# Designing a minibinder for an archaeal universal stress protein

The binder covers a surface of an archaeal universal stress protein made up of an exposed strand edge, a neighboring hydrophobic helix face and the N-terminal tail. The 67-residue starting design pairs one strand with that edge, lays a helix beside it and holds the tail.

Target sequence: MSLDDKTLQQLKRILVATDFSEEADKAVDFAAALVSRDNESTLYIVHAVKPSFVPLSDDFGAAEYVIDDNEQLLKEHEARVKNLAAALKQKGLKKVHTVVSLGDPENVIINAAEEFKVGLIVMGTRKHGFKKGIFLGSVSERVSANSPVSVLVVR

Starting binder: NDPPSIDLKLPLEDEDGEIVIPYFEIRSEEEAREILRELLREAEDPESADFFREIFDEIIEFFRRNQ

Co-folded model of the target and the binder:
């Protein structure tokens, strides 16, 4: 059994997803350690930003919503990811790139993996939690199920 | 207090060009070494073997750091 040529070309590019949780920090540490084994490897730090919605209405009773203040929201999250990348570079990583996008985390992660042709997605996982009695499936489970590239989940 | 583990989905191409997608739940250094040994035995080229070694060497170090 072997990796195909596309996967071998992608070995040099590794994506780690973060939501700044302790679980995601474990994944970042793993991905950084893996990338540091080869100076030609690039780490892509990807963060999905949940859109903020406000009512869009010129009349009473309209229930339309638009994403509000996306520029400020993205700027704040971009700053957090850039600080993480800078910290990793101070520890010796050579090629670190940051990607911050609005959207559903699964879609943001898979789209980034395809766009940058990564060979591996590294993620942490939260334990499944409940919000108002509703069970929420993990992003890592959805990415693993739907990703066309190798996925490594640190637990 | 859950013990550490690594889940790995690893799409591979067999000798006939078909995609095989092994899924590994790795719960110890010993399991990681066993899986690596099997992957290296089945590896068809040096680049695939190097990829398996790189990932699994870091998986092994992960378990050593986290006991």
């Amino acid at each position: 059994m072997s990796l195909d040529d596309k996967t071998l070309q992608q070995l040099k590019r590794i994506l780690v997803a973060t939501d700044f949780s302790e679980e995601a920090d474990k994944a970042v540490d793993f991905a950084a350690a893996l990338v540091s084994r080869d100076n030609e490897s690039t780490l892509y730090i990807v963060h999905a930003v949940k859109p903020s919605f406000v009512p869009l209405s010129d009349d009473f009773g309209a229930a339309e919503y638009v994403i509000d203040d996306n520029e400020q929201l993205l700027k704040e999250h971009e700053a957090r990811v850039k600080n993480l990348a800078a910290a990793l570079k101070q520890k010796g990583l050579k090629k670190v790139h940051t990607v911050v996008s609005l959207g559903d985390p699964e879609n943001v992660i898979i789209n980034a993996a395809e766009e940058f042709k990564v060979g591996l997605i590294v993620m942490g996982t939260r334990k499944h939690g409940f919000k108002k009695g509703i069970f929420l499936g993990s992003v890592s489970e959805r990415v693993s199920a739907n990703s066309p590239v190798s996925v490594l989940v640190v637990r | 207090n859950d013990p550490p583990s690594i889940d790995l989905k690893l799409p591979l191409e067999d000798e006939d060009g078909e995609i095989v997608i092994p899924y590994f739940e790795i719960r110890s250094e010993e399991e990681a070494r066993e899986i690596l040994r099997e992957l290296l035995r089945e590896a068809e080229d040096p680049e695939s073997a190097d990829f398996f070694r790189e990932i699994f060497d870091e998986i092994i170090e992960f378990f050593r750091r986290n006991q």

None of these binders has been made or assayed, so all structures and outcomes are computed. Each step changes binder residues in the incumbent, the best design so far, which stays in place unless a variant improves on it.

## The tail and the strand edge

Problem 1. Binder E13 pairs backbones with target S2, and A43 grazes target M1. What does E13→N/A43→V do?

Solution. The pair is predicted to be tolerated, without gain, and is not kept. N13 adds contact with target D4 and retains the backbone bond, which needs no particular side chain.

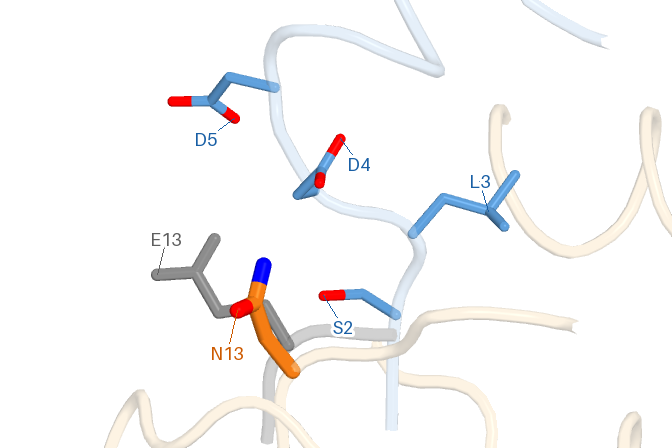
E13→N near target S2 and D4, with the old side chain gray, the new one orange and target residues blue. Each close-up shows one of several predicted models, with close polar atoms joined by dashes; the text counts only contacts that most of the models share.

Problem 2. Binder strand residue L8 rests on target L152, and helix residue F62 on target F30 and V154. How does L8→H/F62→D fare?

Solution. Predicted binding is greatly reduced, and no reliable pose emerges. Polar groups probably suit this hydrophobic patch poorly, though either change could be responsible.

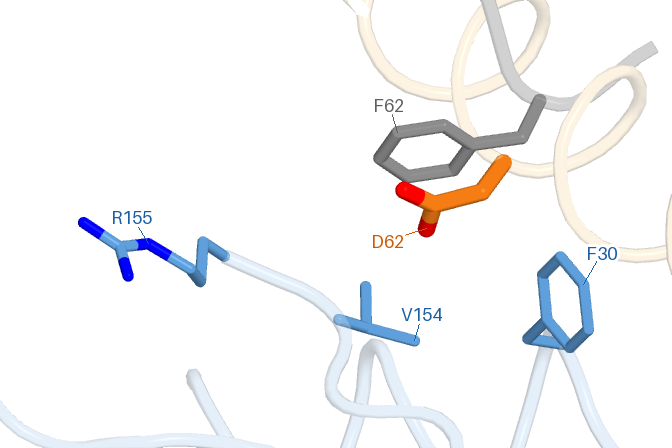
F62→D overlaid on the incumbent's pose, near target F30 and V154.

Problem 3. Binder S5 and E13 pair backbones with target R155 and S2, respectively. What follows from S5→D/E13→D?

Solution. The predicted effect is negative. D5 gains a salt bridge to target K127, but D13 lies near target D4, and repulsion between those acids may outweigh the gain.

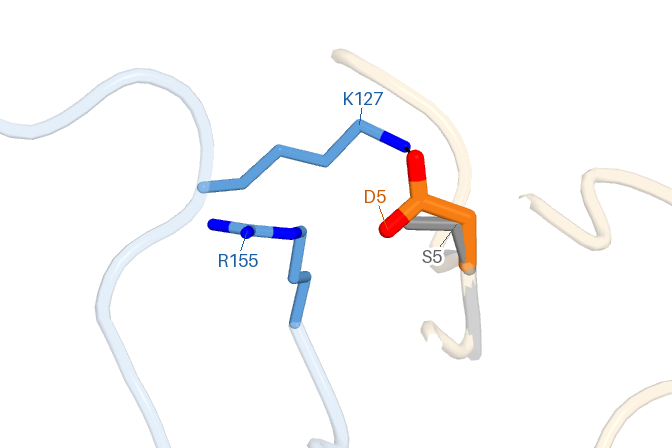
S5→D beside target K127 and R155.

Problem 4. Binder loop residue L10 brushes target S150, while helix residue F51 contacts target L3 and L11. What about L10→H/F51→W?

Solution. This is predicted to be severely damaging. H10 hydrogen-bonds to target S150, and W51 trades target L3 for S150. Binder I6, K9 and P11 lose contacts, suggesting that the new rings displace the strand.

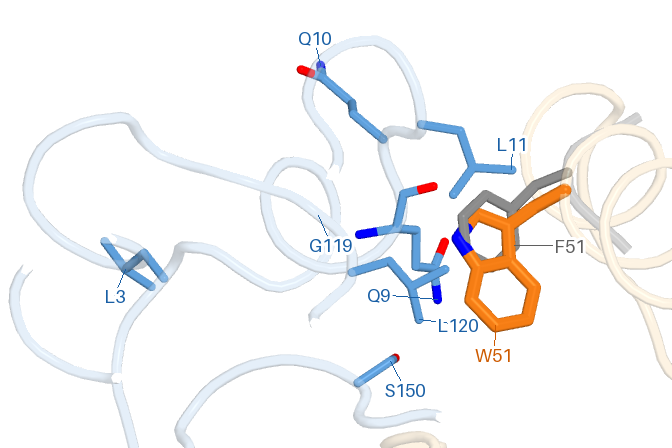
F51→W among target L3, L11 and S150.

## The helix face and the charged rim

Problem 5. Binder loop residue E15 has no steady partner, and helix residue I55 touches target L120. How does E15→K/I55→L compare?

Solution. It is expected to enhance affinity and becomes the incumbent. L55 now meets target F30, while K15 makes no lasting contact. Leucine's shape may fit the ring better, although a charge effect from K15 cannot be excluded.

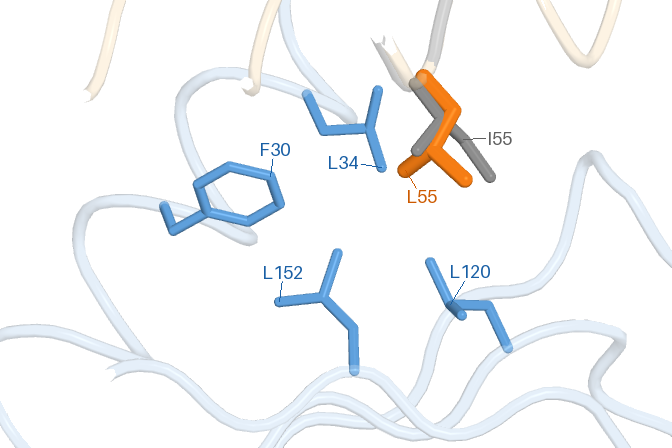
I55→L near target F30 and L120.

Problem 6. Binder E42 pairs backbones with target M1. On the binder helix, E58 lies across target F30, A33 and L34 and salt-bridges to R37. What does E42→V/E58→M bring?

Solution. Predicted binding is reduced. V42 keeps its bond and adds packing, while M58 touches the same helix residues without the salt bridge, a plausible source of the loss.

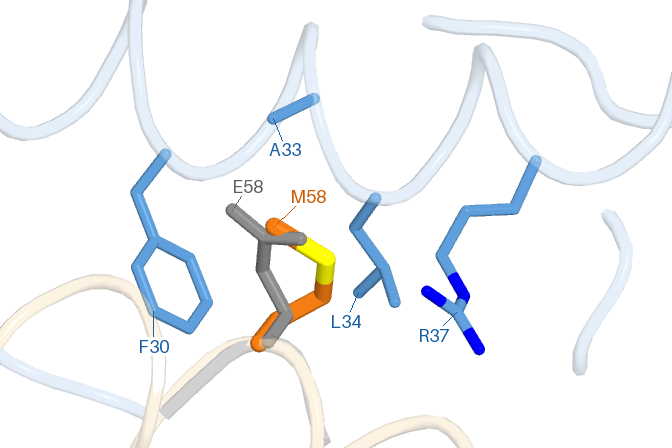
E58→M against target F30, A33, L34 and R37.

Problem 7. Binder E13 bonds to target S2, while N66, at the helix end, has no regular contact. What happens with E13→R/N66→Y?

Solution. The predicted effect is positive, and both changes enter the incumbent. R13 salt-bridges to target D4, and Y66 leans on target K26. Charge pairing, added packing or both may contribute.

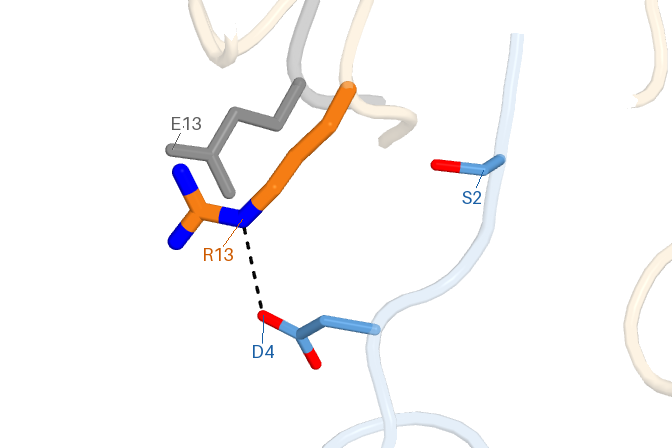
E13→R beside target S2 and D4.

## The paired strands and their surroundings

Problem 8. Binder L8 contacts target L152, and F51 contacts target L3 and L11. What is the effect of L8→K/F51→L?

Solution. The pair is expected to reduce affinity sharply. No dependable pose is found. Burying lysine's charge is a likely cost, and the smaller L51 may add another.

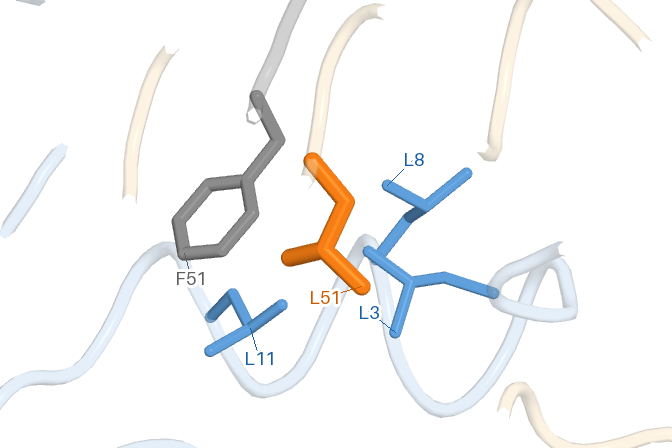
F51→L overlaid on the incumbent's pose, near target L3, L8 and L11.

Problem 9. Binder K9 hydrogen-bonds to the target backbone at S144, S147 and V151, while F62 touches target V154. How does K9→R/F62→V perform?

Solution. It is predicted to be damaging. R9 preserves those bonds, but V62 contacts target F30 instead, and binder Y66 leaves target K26. Valine may be too small, though arginine could share the blame.

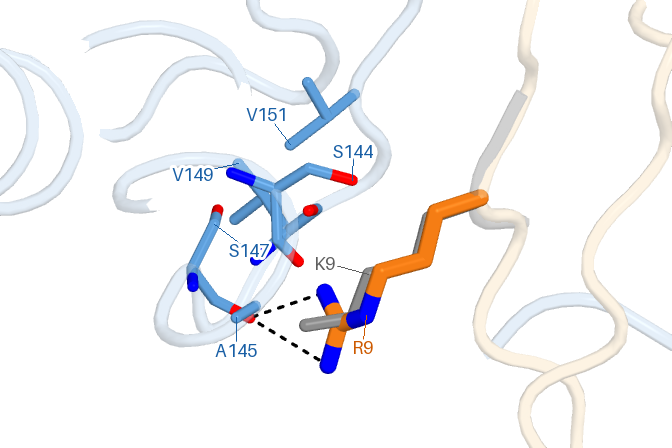
K9→R near target S144, S147 and V151.

Problem 10. Binder strand residue I6 sits against target L152 and V154, and A43 skims target M1. What comes of I6→D/A43→L?

Solution. The predicted effect is strongly negative, with no trustworthy pose. Placing aspartate against hydrophobic side chains seems the likelier cause.

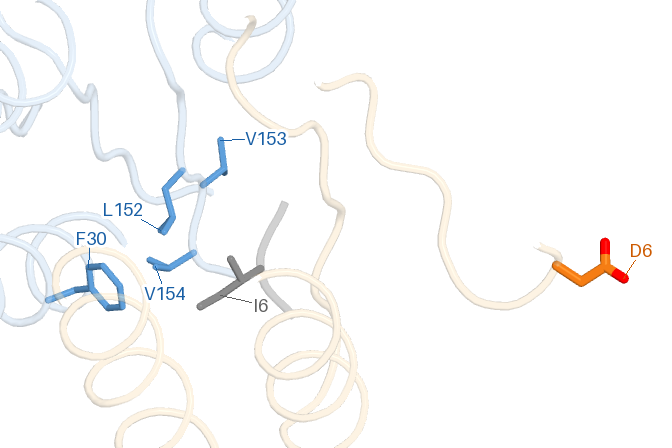
I6→D overlaid on the incumbent's pose, near target F30, L152 and V154.

Problem 11. Binder K9 bonds to the target loop backbone, and E58 pairs with target R37. What does K9→M/E58→Y do?

Solution. Predicted binding falls steeply. M9 keeps its backbone pairing with target V151 but loses the bonds to S144 and S147. Y58 bonds to target A33's backbone but forms no salt bridge. Losing both polar anchors probably explains the drop.

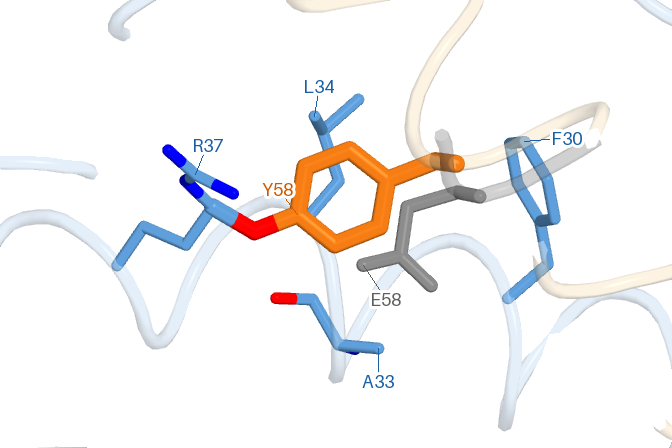
E58→Y beside target F30, A33 and R37.

Problem 12. Binder L8 covers target L152, while E42 bonds to and touches target M1. What about L8→K/E42→N?

Solution. The changes are predicted to be highly damaging, and the binder cannot be placed reliably. K8 has now fared this way with different companions, which points to a need for a hydrophobic residue there.

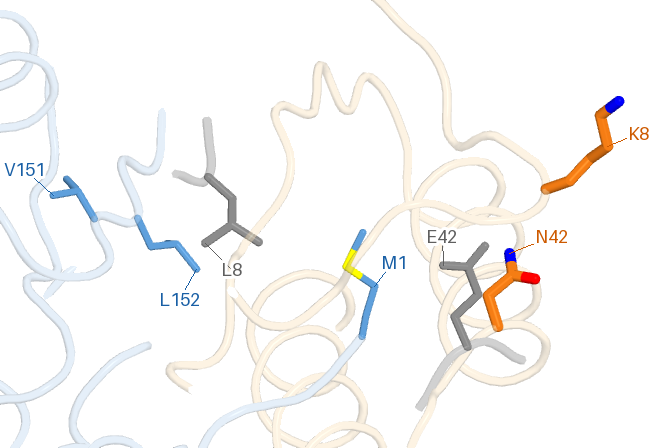
L8→K/E42→N overlaid on the incumbent's pose, near target M1, V151 and L152.

Problem 13. Binder K9 reaches target S144 and S147, and A43 hardly meets target M1. How does K9→R/A43→M fare?

Solution. It is expected to reduce affinity. M43 settles against target M1, but R9 here loses the bonds to target S144 and S147. Lysine's compact charged tip may fit this site better.

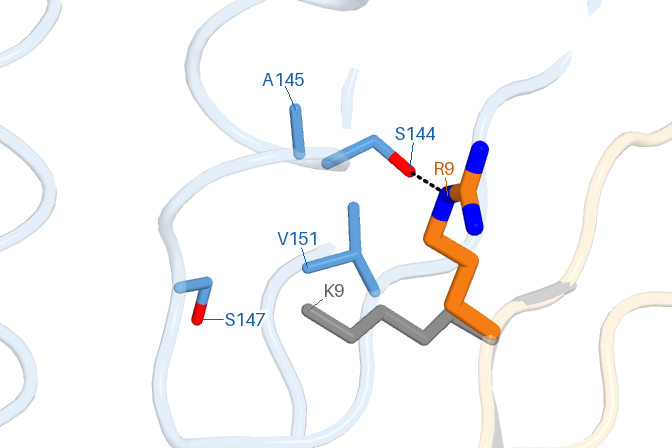
K9→R beside target S144, A145 and S147.

## The tail and the helix face

Problem 14. Binder I6 contacts target L152 and V154, while L12, on the second strand, contacts target M1 and L3. What follows from I6→F/L12→R?

Solution. The predicted effect is negative. F6 adds contact with target F30, but R12 has no stable partner, and binder R13, V20 and E44 lose tail contacts. Leucine probably helps hold the tail in place.

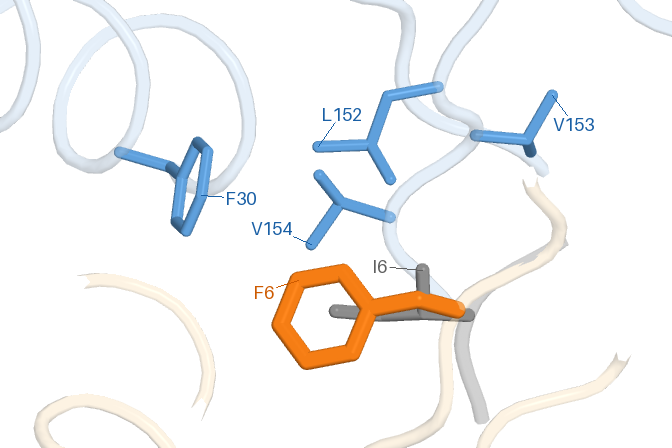
I6→F among target F30, L152 and V154.

Problem 15. Binder R13 bonds to target S2 and D4, while loop residue D45 only grazes the target's N-terminal region. How does R13→K/D45→N compare?

Solution. Predicted binding is essentially unchanged, so the incumbent stays. K13 keeps the backbone bond and the salt bridge, suggesting that either positive side chain serves.

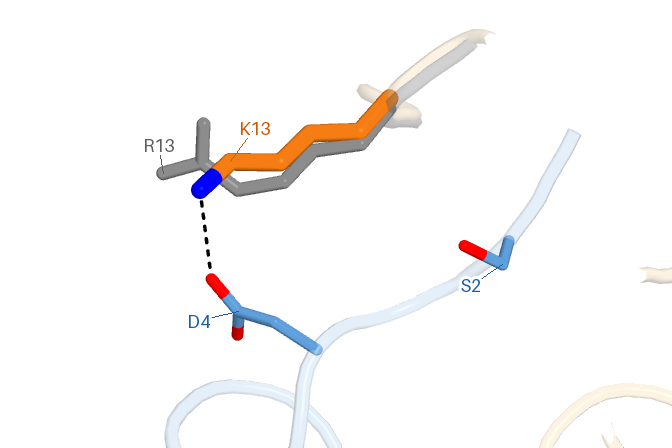
R13→K near target S2 and D4.

Problem 16. Binder E58 spans the target helix from F30 to R37, and Y66 touches target K26. What happens with E58→G/Y66→V?

Solution. The pair is predicted to be damaging. G58 scarcely reaches the helix, and V66 makes no steady contact. Lost packing, the missing salt bridge and glycine's poor helix propensity may all matter.

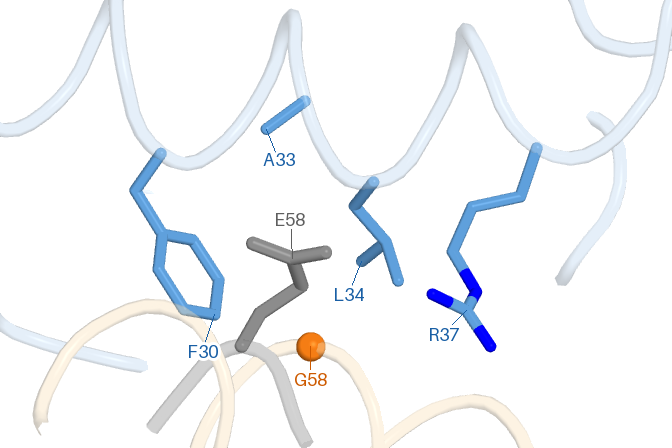
E58→G opposite target F30, L34 and R37.

Problem 17. Binder S5 pairs backbones with target R155, and E58 salt-bridges to target R37. What does S5→M/E58→F bring?

Solution. Predicted binding is much reduced. M5 keeps its bond and adds packing, while F58 covers the helix without pairing with target R37's charge. Every variant replacing E58 lacks that bridge, which implicates it, though the contacts do not explain the size of this drop.

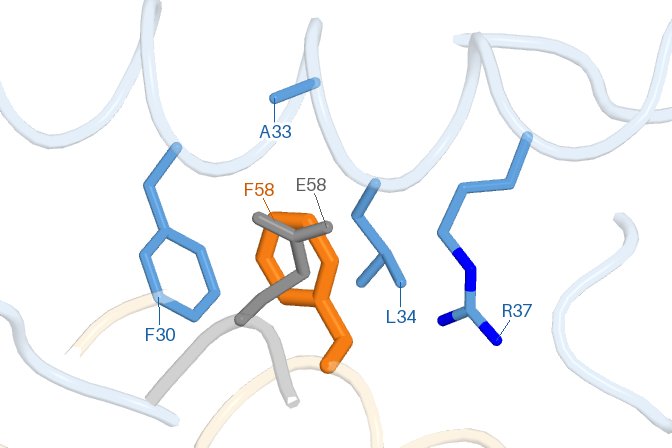
E58→F against target F30, A33, L34 and R37.

## The whole interface

The best design carries E13→R/E15→K/I55→L/N66→Y, from steps 5 and 7, and its predicted binding is greatly improved over the start.

Final binder: NDPPSIDLKLPLRDKDGEIVIPYFEIRSEEEAREILRELLREAEDPESADFFRELFDEIIEFFRRYQ

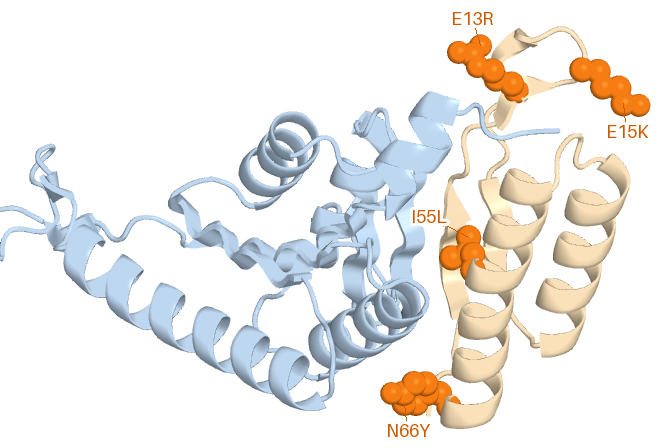
The final complex, with the target pale blue, the binder pale orange and side chains that differ from the start as orange spheres.

Because changes come in pairs, preferences at single positions are inferences. The predictions favor a binder strand paired with the target's edge, with hydrophobic I6 and L8 covering target L152 and lysine at position 9 reaching the loop backbone. At the tail, they favor hydrophobic L12 and a positive residue at position 13, facing target D4.

On the binder helix, they favor phenylalanine at 51 and 62, leucine at 55, tyrosine at 66 and glutamate at 58, which both packs against the target helix and pairs with its R37. They argue against polar or charged groups at the hydrophobic positions, extra bulk at 51, and trading the polar bonds of binder K9 or E58 for packing alone.